# Editing an antibody Fv against a Pasteurellaceae glutaredoxin

Target, glutaredoxin from Pasteurellaceae: MLVEIYGCLSCLYCVRAKQLAEKMAIELADFEFKFIDMIAEGISKQDLAVRVGKAVDTVPQIFLDDQAVGGCTEFQQLVKQKFDIEL

Starting antibody Fv: VH: QVQLVQSGAEVKKPGASVKVSCKASGYTFTDYGIHWVRQAPGQGLEWMGYIDPETGTTKYNEKFKGKATMTSDTSASTAYMELSSLRSDDTAVYYCARLPTPFNDYDAYWGQGTTVTVSS VL: DIVMTQSPSTLSASVGDRVTITCKASQSVYKALAWYQQKPGKAPKLLISDADSLQSGVPSRFSGSGSGTEFTLTISSLQPDDFATYFCQQNRYLPFTFGQGTKLEIK

This is the structural model for those sequences.
Amino acid sequence: MLVEIYGCLSCLYCVRAKQLAEKMAIELADFEFKFIDMIAEGISKQDLAVRVGKAVDTVPQIFLDDQAVGGCTEFQQLVKQKFDIEL
Amino acid sequence: QVQLVQSGAEVKKPGASVKVSCKASGYTFTDYGIHWVRQAPGQGLEWMGYIDPETGTTKYNEKFKGKATMTSDTSASTAYMELSSLRSDDTAVYYCARLPTPFNDYDAYWGQGTTVTVSS
Amino acid sequence: DIVMTQSPSTLSASVGDRVTITCKASQSVYKALAWYQQKPGKAPKLLISDADSLQSGVPSRFSGSGSGTEFTLTISSLQPDDFATYFCQQNRYLPFTFGQGTKLEIK
Repeated sequence: MLVEIYGCLSCLYCVRAKQLAEKMAIELADFEFKFIDMIAEGISKQDLAVRVGKAVDTVPQIFLDDQAVGGCTEFQQLVKQKFDIEL
Repeated sequence: QVQLVQSGAEVKKPGASVKVSCKASGYTFTDYGIHWVRQAPGQGLEWMGYIDPETGTTKYNEKFKGKATMTSDTSASTAYMELSSLRSDDTAVYYCARLPTPFNDYDAYWGQGTTVTVSS
Repeated sequence: DIVMTQSPSTLSASVGDRVTITCKASQSVYKALAWYQQKPGKAPKLLISDADSLQSGVPSRFSGSGSGTEFTLTISSLQPDDFATYFCQQNRYLPFTFGQGTKLEIK
């Protein structure tokens, strides 16, 4: 299972999402995540919109096994529902 | 209208502590970090750290670890910063602020500042 | 930590002048750069975010440019209200860091 987090580490919601993924890596077997620094990689919100299939207004944007989850709030909700893990 | 209102000026002796408050209004308090910025007399601006009001997570500038403690009370929409073991070089204006971040935030909102004077 | 270095430290100018303030970062901050104006006894006021995005309500005589390590704030025709101290601030990396400031004085 792979989580990808697109954002930047000066953003509070991106830090929240990364913290949740770090906790998942401790508590789940066969789990890994990547944090993709959009500034360093030259990735815009419009570039992400192509992959997500709709406009992207905020960061982070999270993918679980290549499926768009949404932002930090959607990620927290999904992880709580599926794995009973929360910050 | 977003507004950050800070507690009033403080005069302290060396070795004391002080707790500055920052009451937020006009937005959902837990949606944004509260940053603290110091300005010593006649000096520039120095970022001290932030608190995430939803999770209580803090990030400190290493210079202020052990000196500053940042907390919040979500029921009161209020952030706090406590400075311990005050010295004369802690004399400054302390601001709370919402600061811009890439992609998400393009605005800034600052409290009026709280003057802390440390003198014998 | 990213060191932000402003030049000049003090700038004397007359009403109507074009002024330019430079900010250099010790490593690339891309476009994650803000400019603030501060008057004595007041909190800083955000003028420009993302290097070149003018804030609502800020006069169009203010502009910003640059990316990476070098940035400029330009005031195209200086007004009496513009005499203040100006700071740059990077928001790419924690800790956020400010330039030391540029005091803009009347000649």

The site spans the target's Cys8 to Gln19 stretch, Asp37 to Lys45, and a loop around Val59. At the start, CDR-H1 and CDR-H2 meet the helix bearing the target's Leu12 and Arg16, CDR-H3 reaches Met38, Lys45 and Val59, and VL lies against Ser10, Asp37 and Ile39.

Binder residues are marked VH or VL and numbered sequentially along each chain; unmarked residues are the target's. All structures and binding outcomes here are computer predictions, not measurements. Each variant is compared with the parent, the best design so far.

## VL Y30R

Does VL Y30R reduce the binder's predicted affinity?

No, it leaves it about as is. VL Tyr30 rests against Ile39 and Ala40, while arginine keeps the Ile39 contact and hydrogen-bonds to both backbones. VL Leu94 also reaches Ser10. The trade appears even, and the edit is not kept.

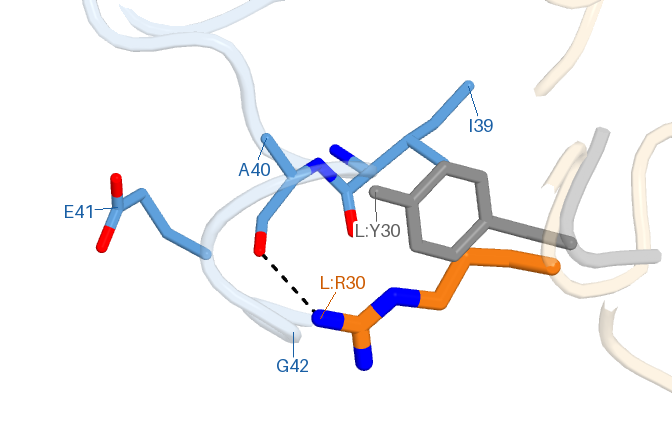
VL Y30R beside Ile39 and Ala40, with the old side chain gray, the new one orange and target residues blue. The close-ups each come from a single predicted structure, whose polar contacts are dashed; some don't hold up in repeat predictions, and the text doesn't count them.

## VH G33A

What effect does VH G33A have on affinity?

Predicted affinity increases. VH Gly33 in CDR-H1 only grazes Leu12, whereas alanine's methyl group packs against it, probably filling a small hydrophobic gap. This variant becomes the parent.

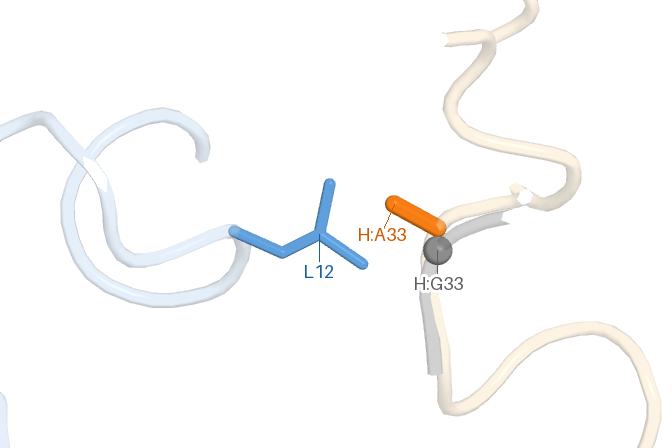
VH G33A beside Leu12.

## VH P102Y

How does VH P102Y affect the favourability of binding?

It goes down sharply in the model. VH Pro102 sits against Cys8 and Ile39, but tyrosine finds no lasting contact. New contacts form elsewhere with Leu9 and Ser10, while some packing on Leu12, Arg16 and Val59 is lost. Replacing rigid proline with a bulky ring may reshape CDR-H3 and shift the binder. The parent stays.

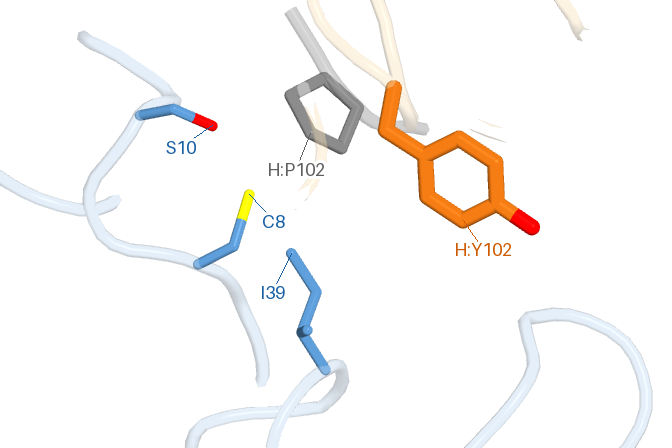
VH P102Y with Cys8, Ser10 and Ile39.

## VH N104D

Is VH N104D expected to increase affinity?

No; a decrease is expected. VH Asn104 lies against Thr58 and Val59 and hydrogen-bonds to the Val59 backbone. Aspartate merely brushes Cys11 and Val59. It is similar in size but charged and lacks the amide's hydrogen-bond donor, which may explain the lost bond. The edit is dropped.

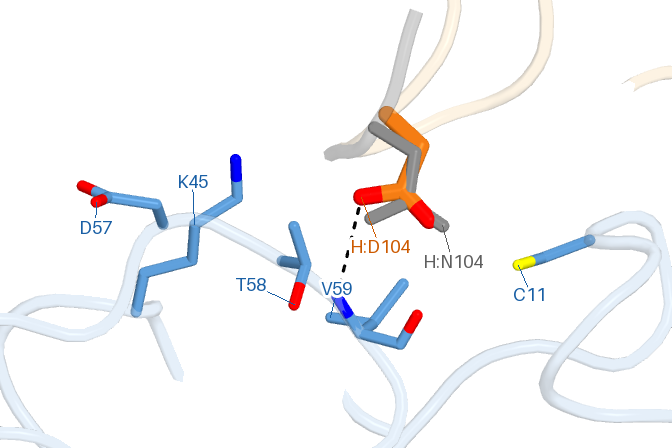
VH N104D with Cys11, Thr58 and Val59.

## VH N104F

Does VH N104F reduce predicted affinity?

Yes, greatly. Phenylalanine leaves Thr58 and Val59 for Cys11 and Tyr13, giving up asparagine's hydrogen bond. The VH Phe103 backbone bond to Lys45 and the VH Thr55 contact with Arg16 also go. The new packing apparently cannot replace these, so asparagine stays.

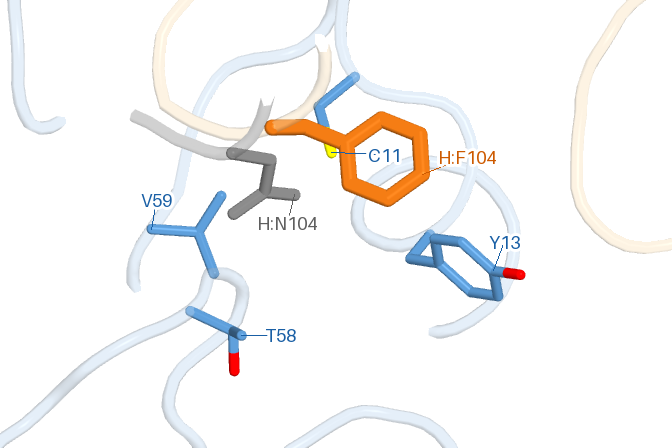
VH N104F with Cys11, Tyr13, Thr58 and Val59.

## VH F103H

What does VH F103H do to affinity?

Predicted affinity falls steeply. VH Phe103 nestles among Cys8, Met38, Ile39, Lys45 and Val59. Histidine retains only the last two and the backbone hydrogen bond to Lys45, while VH Thr55 loses Arg16 and VH Asn104 loses Thr58. A polar ring seems poorly suited to this largely hydrophobic pocket. The parent is unchanged.

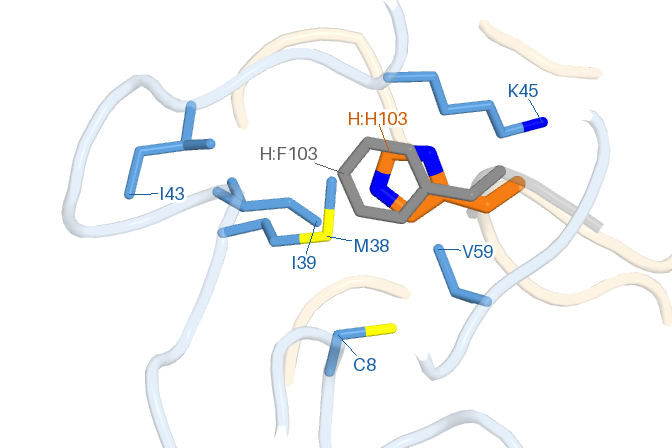
VH F103H among Cys8, Met38, Ile39, Lys45 and Val59.

## VH F103E

How is the favourability of binding affected by VH F103E?

It is predicted to drop a long way. Glutamate holds on to Lys45 and Val59 but gives up Cys8, Met38 and Ile39, with the same losses elsewhere as histidine. No salt bridge to Lys45 appears, and placing a charge among nonpolar side chains is probably costly. The edit is discarded.

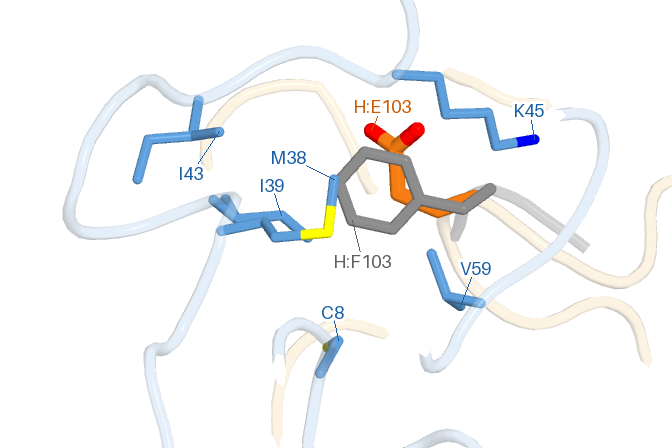
VH F103E among Cys8, Met38, Ile39, Lys45 and Val59.

## VL N91E

Is VL N91E expected to raise affinity?

No; a decrease is expected. The backbone hydrogen bond between VL Asn91 and Ser10 survives with glutamate, and the only loss is VH Thr55 against Arg16. These contacts do not clearly explain the result. Asparagine is retained.

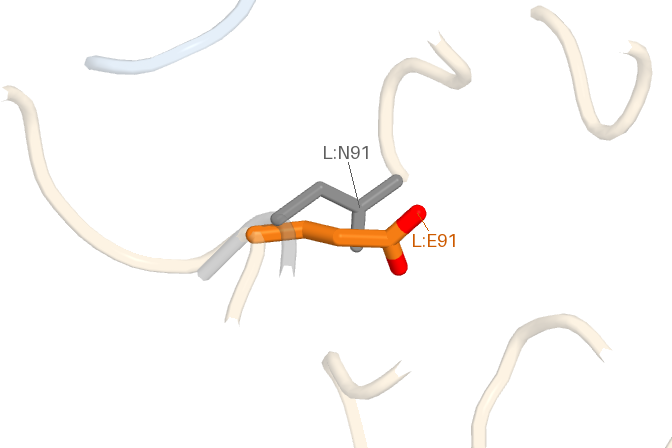
VL N91E, with no target residue close enough to draw.

## VH F103L

Does VH F103L reduce predicted affinity?

No, it raises it. Leucine keeps Cys8, Met38, Val59 and the backbone bond to Lys45, though packing on Ile39 and Lys45 lapses and VH Asn104 loses Thr58. Contacts alone do not explain the gain, but a smaller side chain that is still hydrophobic may fit the pocket more comfortably. This variant becomes the parent.

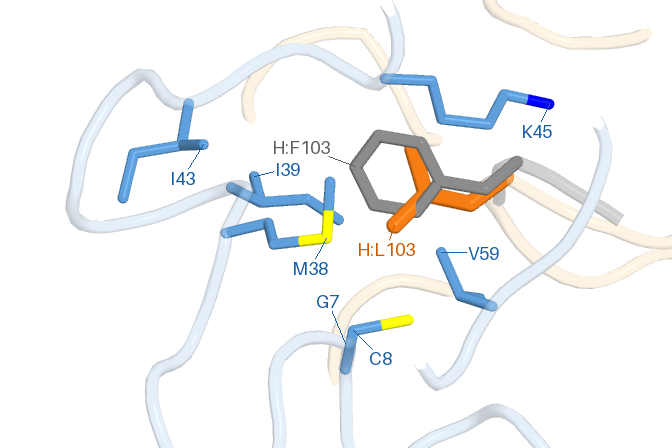
VH F103L among Cys8, Met38, Ile39, Lys45 and Val59.

## VL S53T

What effect does VL S53T have on affinity?

No discernible effect is predicted. Neither serine nor threonine at this CDR-L2 position makes lasting contact with the target, so the extra methyl presumably has nothing to act on. The edit is not carried forward.

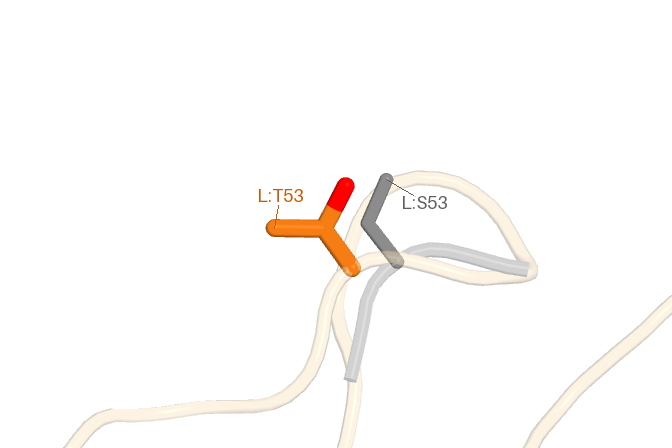
VL S53T, with no target residue near enough to show.

## VH T30K

How does VH T30K affect the favourability of binding?

It is essentially unaffected in the model. VH Thr30 has a backbone hydrogen bond with Arg16, which lysine preserves. VH Glu54 gains a hydrogen bond to Gln76 and VH Asn104 regains Thr58, without evident benefit. The parent stays.

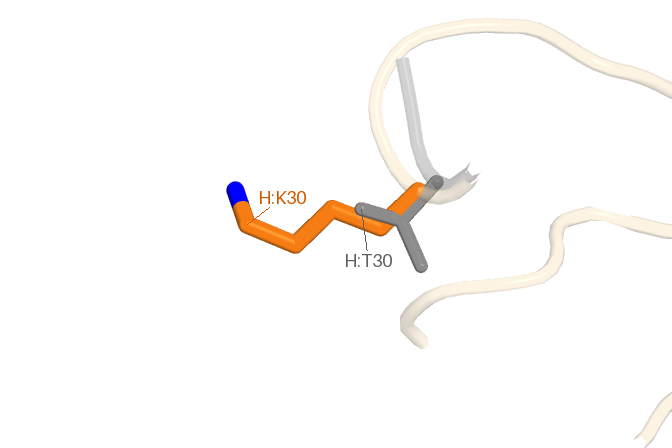
VH T30K, with no target residue close enough to draw.

## VL F96Y

Is VL F96Y expected to increase affinity?

No; a decrease is expected. Tyrosine rests on Ser10 as VL Phe96 does and adds a hydrogen bond to its backbone. That bond may not repay the cost of stripping water from the hydroxyl, though the contacts themselves show no penalty. Phenylalanine stays.

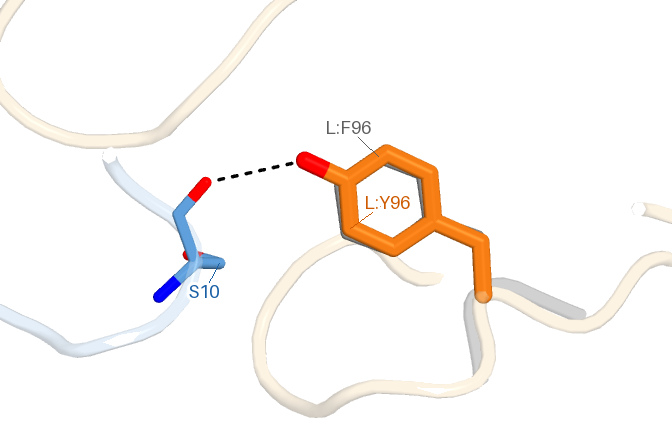
VL F96Y beside Ser10.

## VH D52E

Does VH D52E reduce predicted affinity?

Yes, by a wide margin. Like VH Asp52, glutamate touches Leu12 and forms a salt bridge with Arg16, and it now packs against that arginine too. However, VH Thr30 and VH Glu54 lose their hold on Arg16, and VH Thr57 loses a hydrogen bond to Gln19. The extra methylene probably disturbs this network. The edit is dropped.

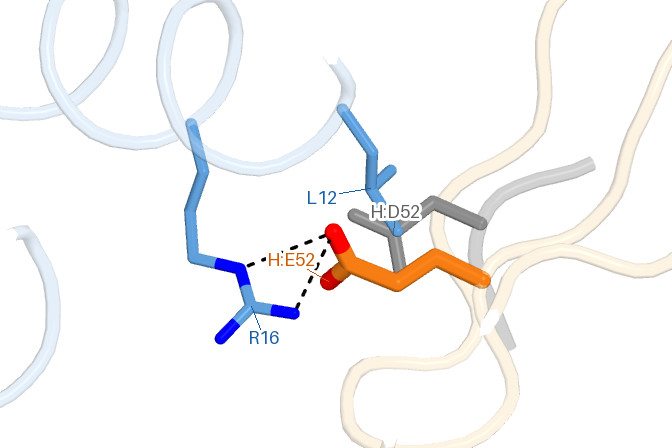
VH D52E with Leu12 and Arg16.

## VH N104K

What does VH N104K do to affinity?

Predicted affinity decreases. Lysine lies against Cys11 and Tyr13 and hydrogen-bonds to Thr58, while VH Leu103 picks up Ile39. Like aspartate and phenylalanine, though, it forfeits asparagine's bond to the Val59 backbone, suggesting that this bond matters. The parent is unchanged.

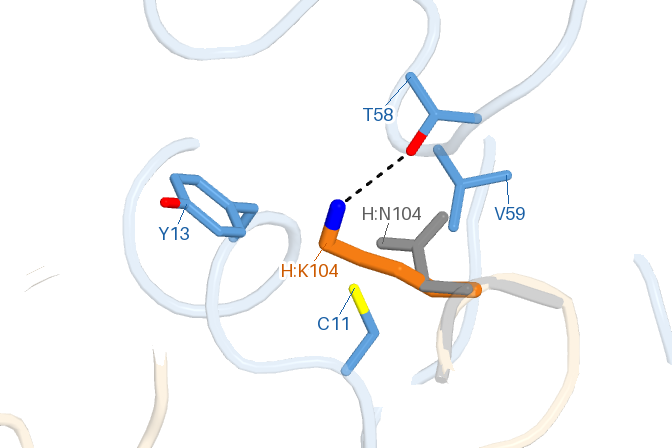
VH N104K with Cys11, Tyr13, Thr58 and Val59.

## VL R92K

How is the favourability of binding affected by VL R92K?

It is predicted to go up. Lysine keeps VL Arg92's salt bridge with Asp37 and its Ile39 contact, and also reaches Cys8. VH Pro102 and VH Leu103 let go of Cys8, and the leucine gains Ile39. The slimmer cation may fit better where CDR-L3 and CDR-H3 meet. This variant becomes the parent.

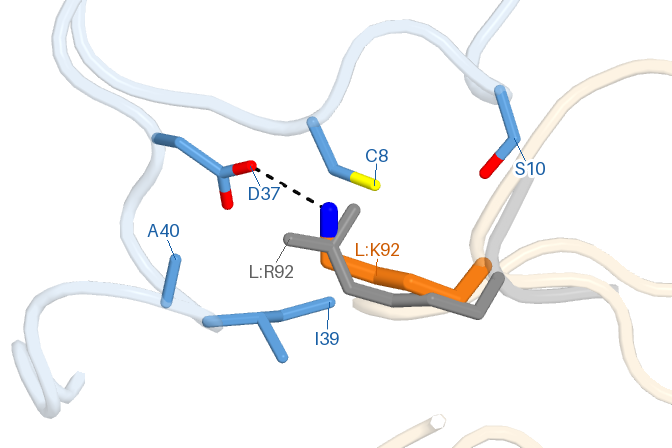
VL R92K with Cys8, Asp37 and Ile39.

## VH Y50I

Is VH Y50I expected to raise affinity?

No; a large decrease is expected. VH Tyr50 only skims Leu12 and Val15, isoleucine makes no stable contact, and VH Asn104 loses a contact with Cys11. Such small changes hardly explain the drop; the ring may support neighbouring binder loops. Tyrosine stays.

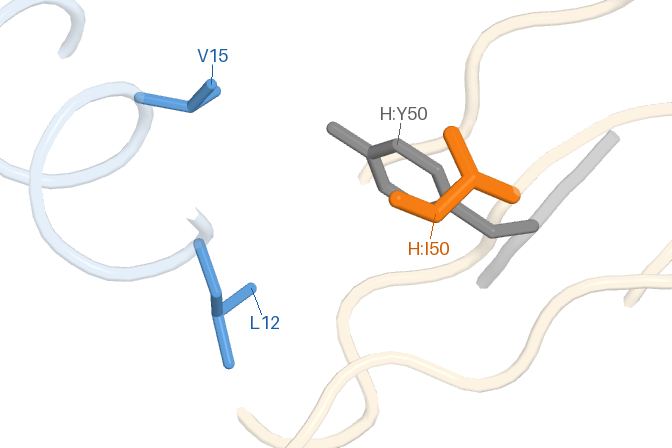
VH Y50I with Leu12 and Val15.

## VH L103F

Does VH L103F reduce predicted affinity?

Yes, it reduces it. The restored phenylalanine keeps all of leucine's contacts and adds Cys8, as does VH Pro102. But VL Lys92 loses Cys8 and VH Asn104 loses Cys11, so the larger ring may crowd its neighbours. Leucine is retained.

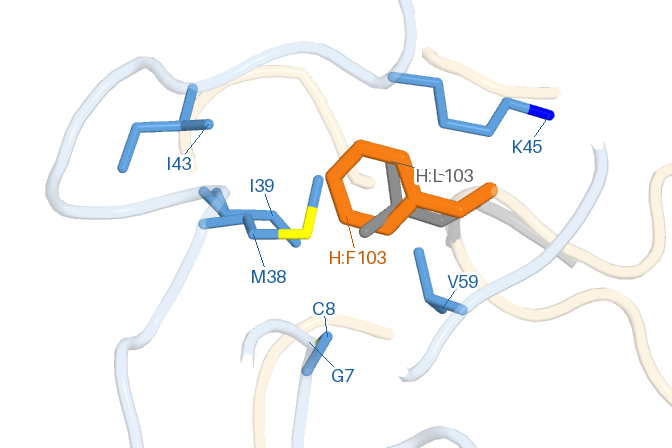
VH L103F among Cys8, Met38, Ile39, Lys45 and Val59.

## The final design

The best design carries VH G33A/F103L and VL R92K. It is predicted to bind far better than the start, and its interface is modelled with confidence.

Final sequence: VH: QVQLVQSGAEVKKPGASVKVSCKASGYTFTDYAIHWVRQAPGQGLEWMGYIDPETGTTKYNEKFKGKATMTSDTSASTAYMELSSLRSDDTAVYYCARLPTPLNDYDAYWGQGTTVTVSS VL: DIVMTQSPSTLSASVGDRVTITCKASQSVYKALAWYQQKPGKAPKLLISDADSLQSGVPSRFSGSGSGTEFTLTISSLQPDDFATYFCQQNKYLPFTFGQGTKLEIK

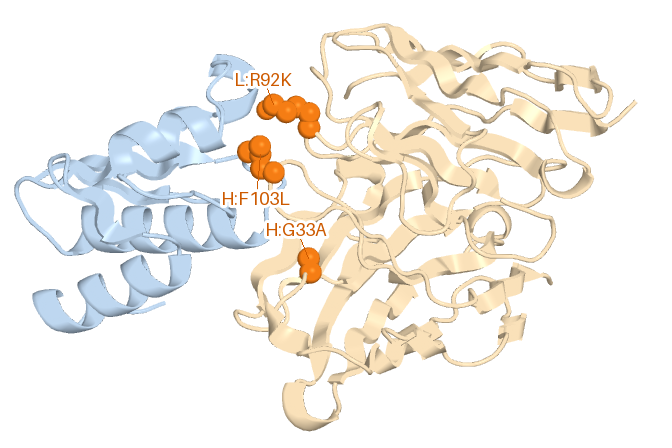
The final complex, with the target pale blue, the binder pale orange and the side chains that differ from the start as orange spheres.

## What does this target want from a binder?

In CDR-H3, the predictions favour VH Pro102 against Ile39, a medium-sized hydrophobic VH Leu103 among Met38, Ile39 and Val59, and the neutral amide of VH Asn104 bonded to the Val59 backbone. Along the target's helix, they favour a small methyl at VH Ala33 against Leu12 and a short acid at VH Asp52 paired with Arg16, with aromatic VH Tyr50 kept nearby. On the other chain, they favour VL Lys92 opposite Asp37, with VL Asn91 and VL Phe96 at Ser10.

They disfavour polar or charged residues in the hydrophobic pocket, tyrosine in place of the CDR-H3 proline, a longer acid at VH 52, an acid at VL 91, a hydroxyl on VL Phe96, and edits that trade the Val59 backbone bond for other contacts.